User: How does a binder grip a site where a few hydrophobic side chains lie among lysines and glutamates, beside a polar loop? The target is a putative pterin-4-alpha-carbinolamine dehydratase from Alphaproteobacteria.

Target: MTNNNSVKLKNIEIKKLVSHLNGWTLDQEYKAIIKSFVFKDFEEAFSWMISISSIAEEMNHHPEWKNVYNKVDVLLSTHDVLGLTKKDFLLAKLMDKEFEK

Starting 79-residue minibinder: MKYSKKQLKDYISVLREYIKEVDNAIEKGDKEFYAGGEPKEILENFYNFFERNYKLKKEKDKDLKEALKEIEEALKKLS

Structure prediction before any mutation:
């Protein structure tokens, strides 16, 4: 019910926004940003995921991610617009901030 | 779930940057961004998030109280 509120970003805006992030990679089609987070152990990785999950729920914007032991692979995109929105970048910043302990 | 003072302070700092982006968009007349509903939805949801965390703390957090006021002010500009 909230998906029509999102505005698909243009490639120029995407490149600018990605340039201000740390360690995020833009896919070839400018439809997703990707980052791997590596933690000390499984407990820290999962605790980080729990913290982010509540934030994602508040934003009604959820990551595509995979956890193996101490590593979490994250892909952010906005399916409703088949691309990237400012929600993707806001979530990316929150993920980075939570990681920077 | 409970968040530490540090976590909330960090989230507040990111949200403040977002509010500046909204304020700039309003000043520039970028209606696609600020009138499209996304900033209002985001700010309302974070207001509820910070309000819940403010109520859960026995010791009332000054940073959370300030963040709630800042979000309220931003929402007034969008209404």

Advisor: It has to cover nonpolar surface while leaving charged groups with water or a partner. All structures and binding effects here are model predictions, and experiments might show something different. Residues are the binder's unless marked as the target's.

User: What does E38R/N45T do?

Advisor: In helix 3, E38 hydrogen-bonds to target S6 and touches target K87, while N45 bonds to the backbone of target E58. The pair is predicted to diminish binding sharply. No reliable pose emerges; arginine may repel the lysine, but neither substitution is isolated.

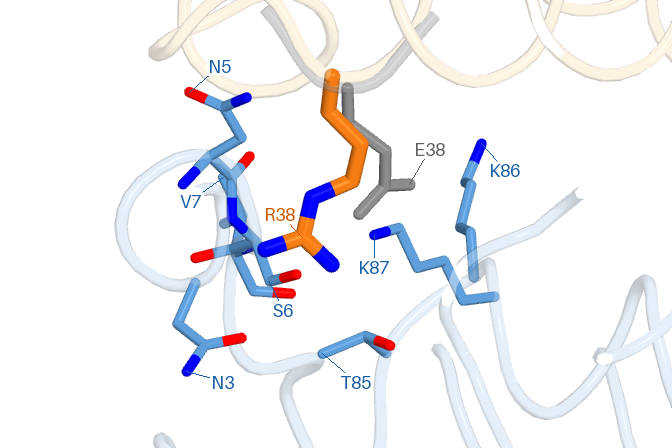
E38R overlaid on the earlier pose near target S6 and K87, with the old side chain gray, the new orange and target residues blue. These views use one predicted model apiece and draw its polar contacts as dashes; some don't hold up in repeat predictions, and the text doesn't count them.

User: And Y18W/F46R?

Advisor: Y18 in helix 1 rests on target L90, and F46 in helix 3 on target M59. This mutant is predicted to diminish binding greatly. Its placement is uncertain; a buried charge or an oversized ring could be responsible.

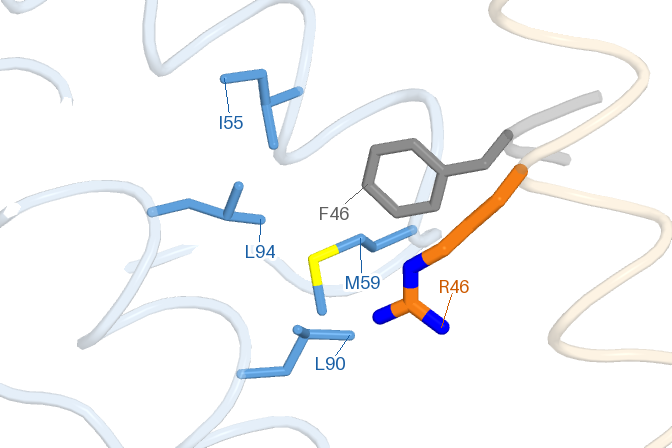
F46R overlaid on the earlier pose near target I55, M59, L90 and L94.

User: What about E17D?

Advisor: E17 in helix 1 only grazes target K93. Shortening it is predicted to leave binding essentially unchanged. D17 finds no lasting partner, suggesting that the contact matters little. The starting design remains the current lead.

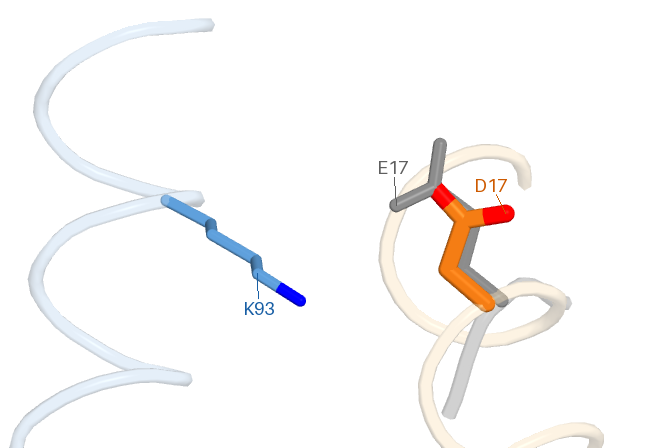
E17D beside target K93.

User: Y18R?

Advisor: Replacing the ring that covers target L90 is predicted to diminish binding severely. No dependable pose results. Arginine probably suits neither the leucine nor its neighboring lysines.

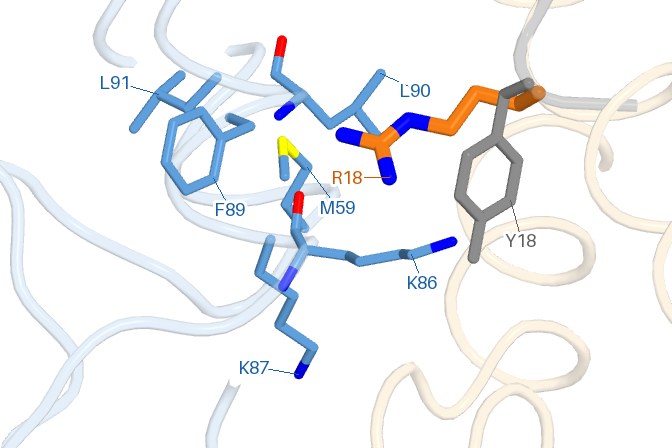
Y18R overlaid on the earlier pose near target K86, K87 and L90.

User: How does D10K/E32I fare?

Advisor: D10 in helix 1 lies against target K97, and E32 in helix 2 brushes target V7. Together the substitutions are predicted to diminish binding heavily, leaving the pose unresolved. Losing two acids may be costly against a lysine-rich surface.

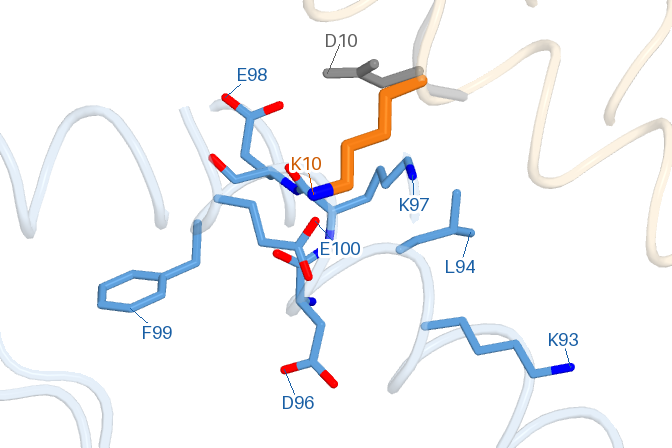
D10K overlaid on the earlier pose near target K93, K97 and E98.

User: And G36S?

Advisor: G36 in helix 2 skims target N5. Serine is predicted to boost binding greatly, making this the current lead. It lightly touches target N4, N5 and V7, while E38 moves its hydrogen bond from target S6 to the backbone of target V7. Replacing flexible glycine may steady the helix beside this loop.

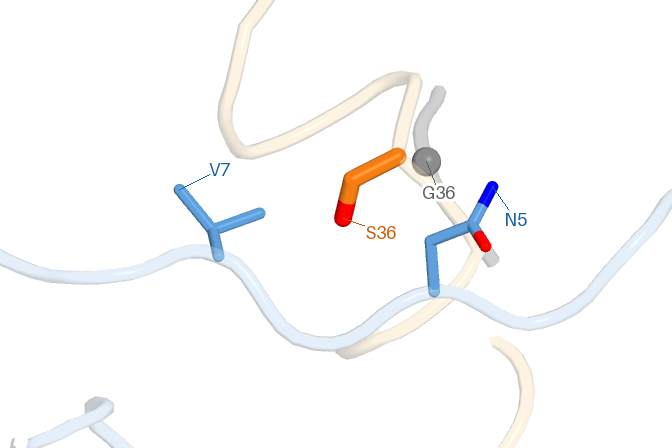
G36S beside target N5 and V7.

User: What does F49M do?

Advisor: F49 in helix 3 leans on target E58. The substitution is predicted to boost binding and joins the current lead. M49 keeps that contact, Y3 gains a hydrogen bond to target E58, and I42 shifts from target M59 to target L90. A flexible nonpolar chain may let its neighbors settle.

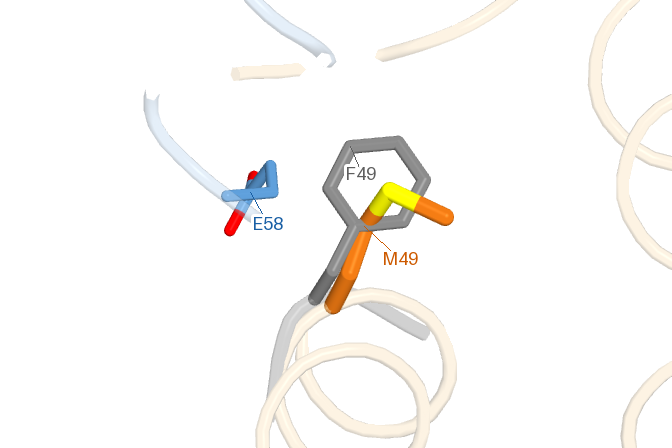
F49M beside target E58.

User: S36G/N45Q?

Advisor: S36 brushes the target's N-terminal loop, and N45 bonds to the backbone of target E58. This combination is predicted to diminish binding sharply. Q45 bonds to the backbone of target M59, but F46 loses that methionine and E38 loses target K87. Either substitution could loosen the packing.

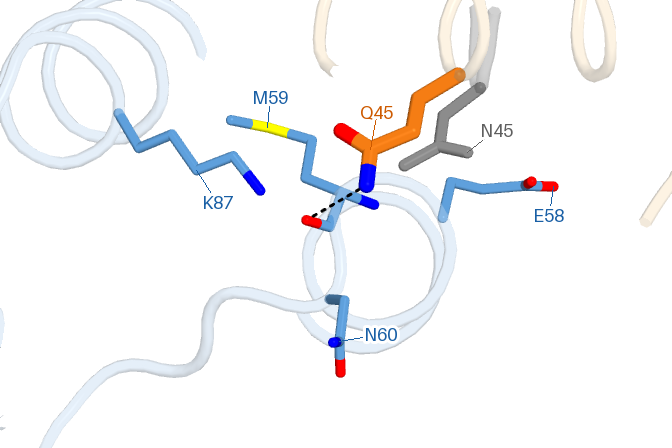
N45Q near target E58, M59 and N60.

User: What about Y11K?

Advisor: Y11 in helix 1 covers target I55 and L94 and hydrogen-bonds to target E98. Lysine here is predicted to diminish binding greatly. The pose shifts, with K11 bonding to target S54 and pairing with target E58. These polar links apparently cannot replace the ring's hydrophobic packing.

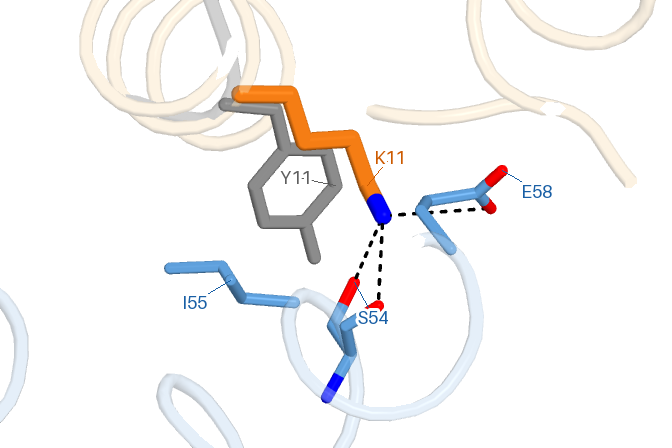
Y11K near target S54, I55 and E58, with the old binder overlaid on the new pose.

User: And S36G alone?

Advisor: Removing the side chain that skims target N4, N5 and V7 is predicted to diminish binding steeply. G36 grazes only target N5, and although E38 gains a backbone bond there, Q7 and N45 lose hydrogen bonds. Glycine's flexibility may unsettle even distant contacts.

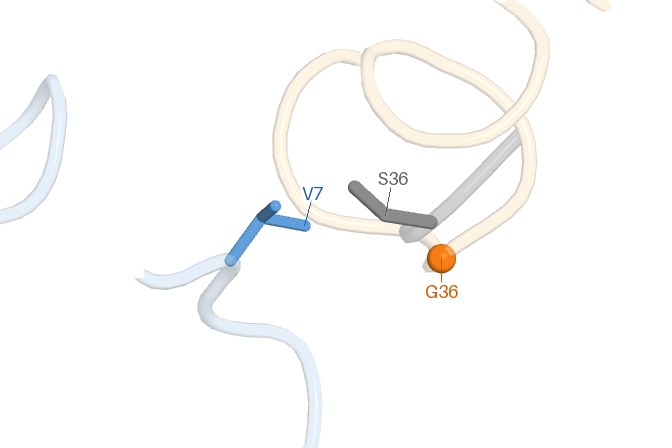
S36G beside target V7.

User: S36V?

Advisor: Swapping the same loop-facing serine for valine is predicted to diminish binding. V36 just reaches target V7, and F46 loses target M59. Branching close to the backbone may fit this helix poorly.

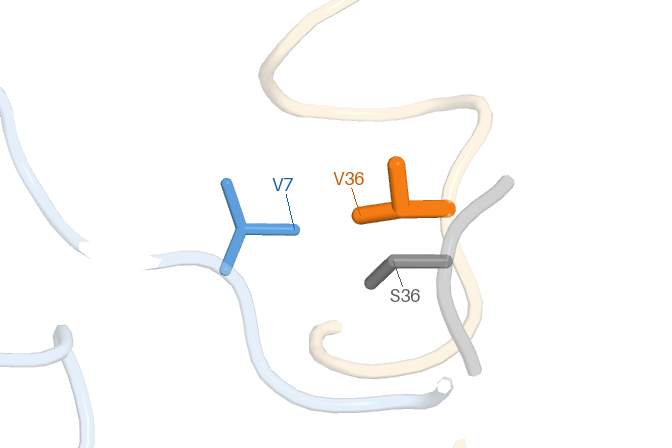
S36V beside target V7.

User: How does Y11F/N24E fare?

Advisor: Y11 contacts target I55, L94 and E98, whereas N24, also in helix 1, has no stable partner. The pair is predicted to boost binding, and both enter the current lead. F11 retains the hydrophobic contacts without the hydrogen bond, E24 stays free of the target, and Y18 gains target K86. The hydroxyl seems dispensable, though neither substitution can take sole credit.

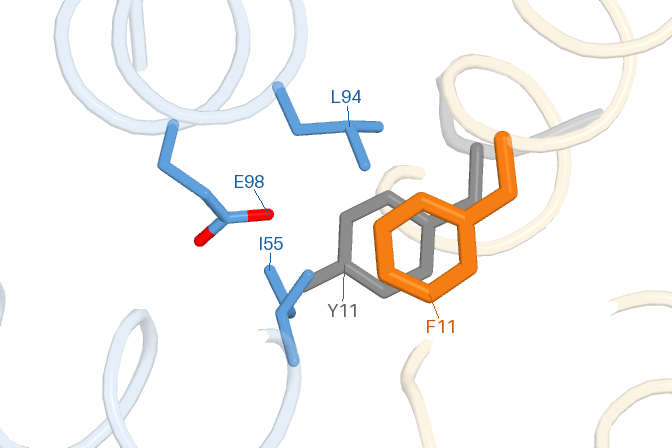
Y11F among target I55, L94 and E98.

User: And S36V/E41D?

Advisor: S36 borders the target loop; E41 in helix 3 touches target N5 and forms a salt bridge with target K87. Changing both is predicted to diminish binding severely. V36 presses against target N5 and V7, while D41 bonds to target N5 without the bridge. Aspartate may be too short, but valine could share the blame.

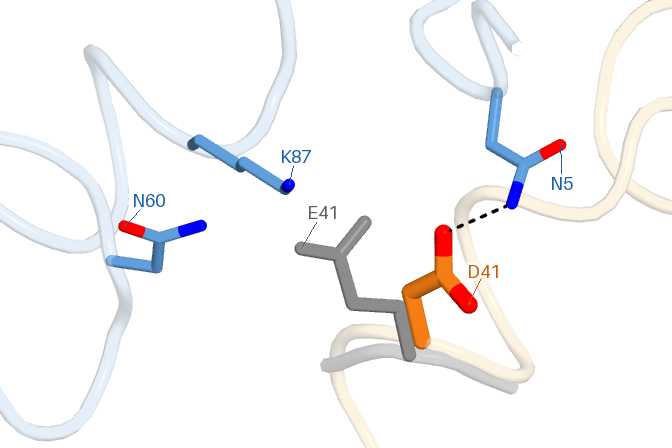
E41D near target N5, N60 and K87.

User: M49Q?

Advisor: M49 rests against target E58. Glutamine is predicted to diminish binding greatly. Q49 still touches that glutamate, but Y3 loses its hold on it. Since the two side chains are similar in size, polarity is the likelier problem.

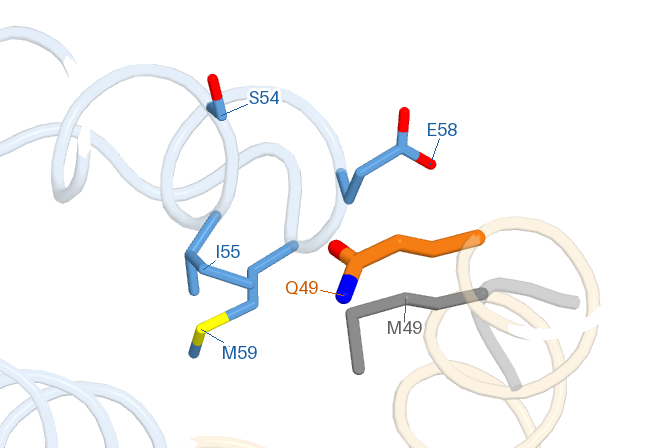
M49Q near target I55, E58 and M59.

User: What about S36A?

Advisor: S36 lightly contacts target N4, N5 and V7. With alanine, predicted binding stays about level, and the current lead keeps serine. A36 still brushes target N5 and V7, suggesting that a small side chain suffices without a hydroxyl.

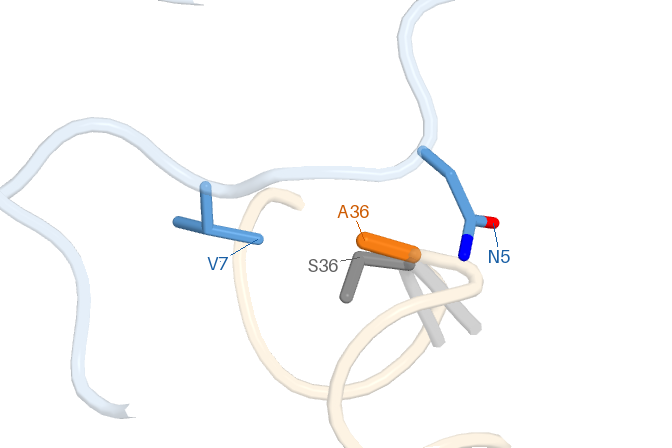
S36A beside target N5 and V7.

User: And S36Q?

Advisor: Lengthening that side chain at the target loop is predicted to diminish binding. Q36 settles on target V7, but F33 loses that valine and E38 loses target K87. The extra bulk may displace its neighbors.

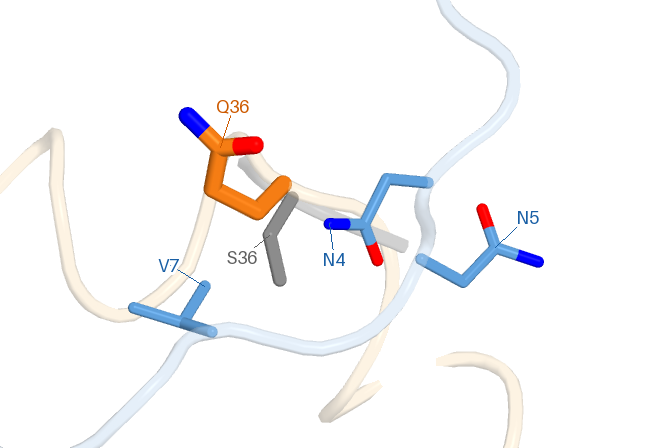
S36Q beside target N4, N5 and V7.

User: What does M49R do?

Advisor: It replaces the methionine lying on target E58, and is predicted to diminish binding sharply. R49 forms a salt bridge with that glutamate, yet Q7 loses target E98 and Y18 loses target K86. As with glutamine, a polar group seems to disturb the wider fit.

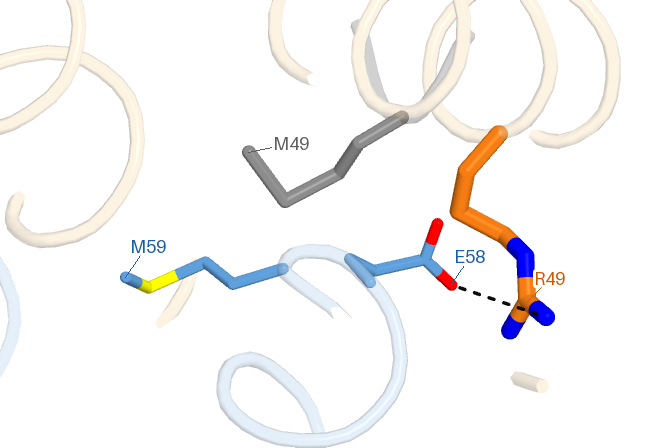
M49R beside target E58 and M59.

User: E41F?

Advisor: E41 touches target N5 and pairs with target K87. A ring here is predicted to diminish binding greatly. F41 meets target N4 and N60 instead, which probably cannot repay the lost salt bridge, a loss it shares with aspartate.

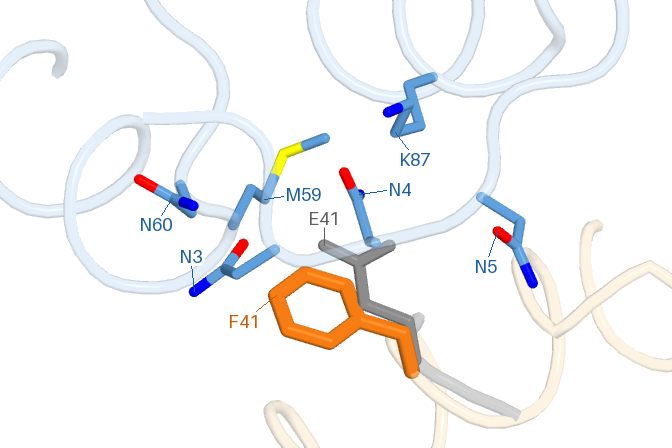
E41F near target N4, N60 and K87.

User: Which design is best overall, and what does this target want?

Advisor: The Y11F/N24E/G36S/F49M mutant, whose substitutions together are predicted to boost binding greatly over the start, with a confidently modelled interface: MKYSKKQLKDFISVLREYIKEVDEAIEKGDKEFYASGEPKEILENFYNMFERNYKLKKEKDKDLKEALKEIEEALKKLS

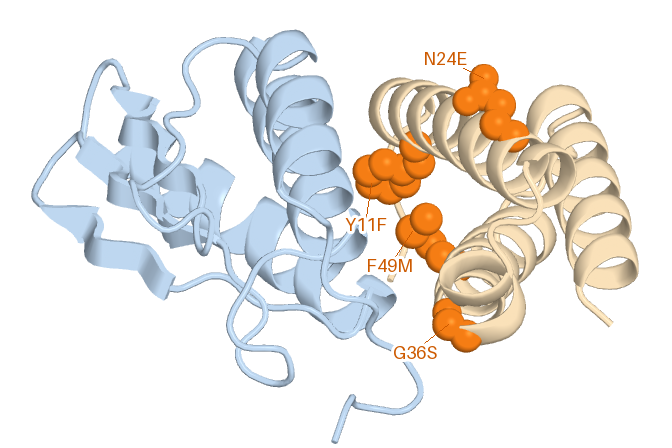
The final complex, with the target pale blue, the binder pale orange and the substituted side chains as orange spheres.

The predictions favor a nonpolar center: F11 on target I55 and L94, V14 on target L94, Y18 and I42 on target L90, and F46 on target M59. Around it, they favor glutamates that reach lysines, with E41 meeting target K87 and E21 meeting target K86 and K93. Y3 and Q7 add hydrogen bonds, though neither is varied here.

Position 36 does best with something small other than glycine, namely serine or alanine, and position 49 with flexible, nonpolar methionine, even though it faces an acid. The predictions disfavor positive charges in place of the rings at 11 and 18, polar groups at 49, and losing the glutamate at 41. A new salt bridge is worth little if the surrounding contacts give way.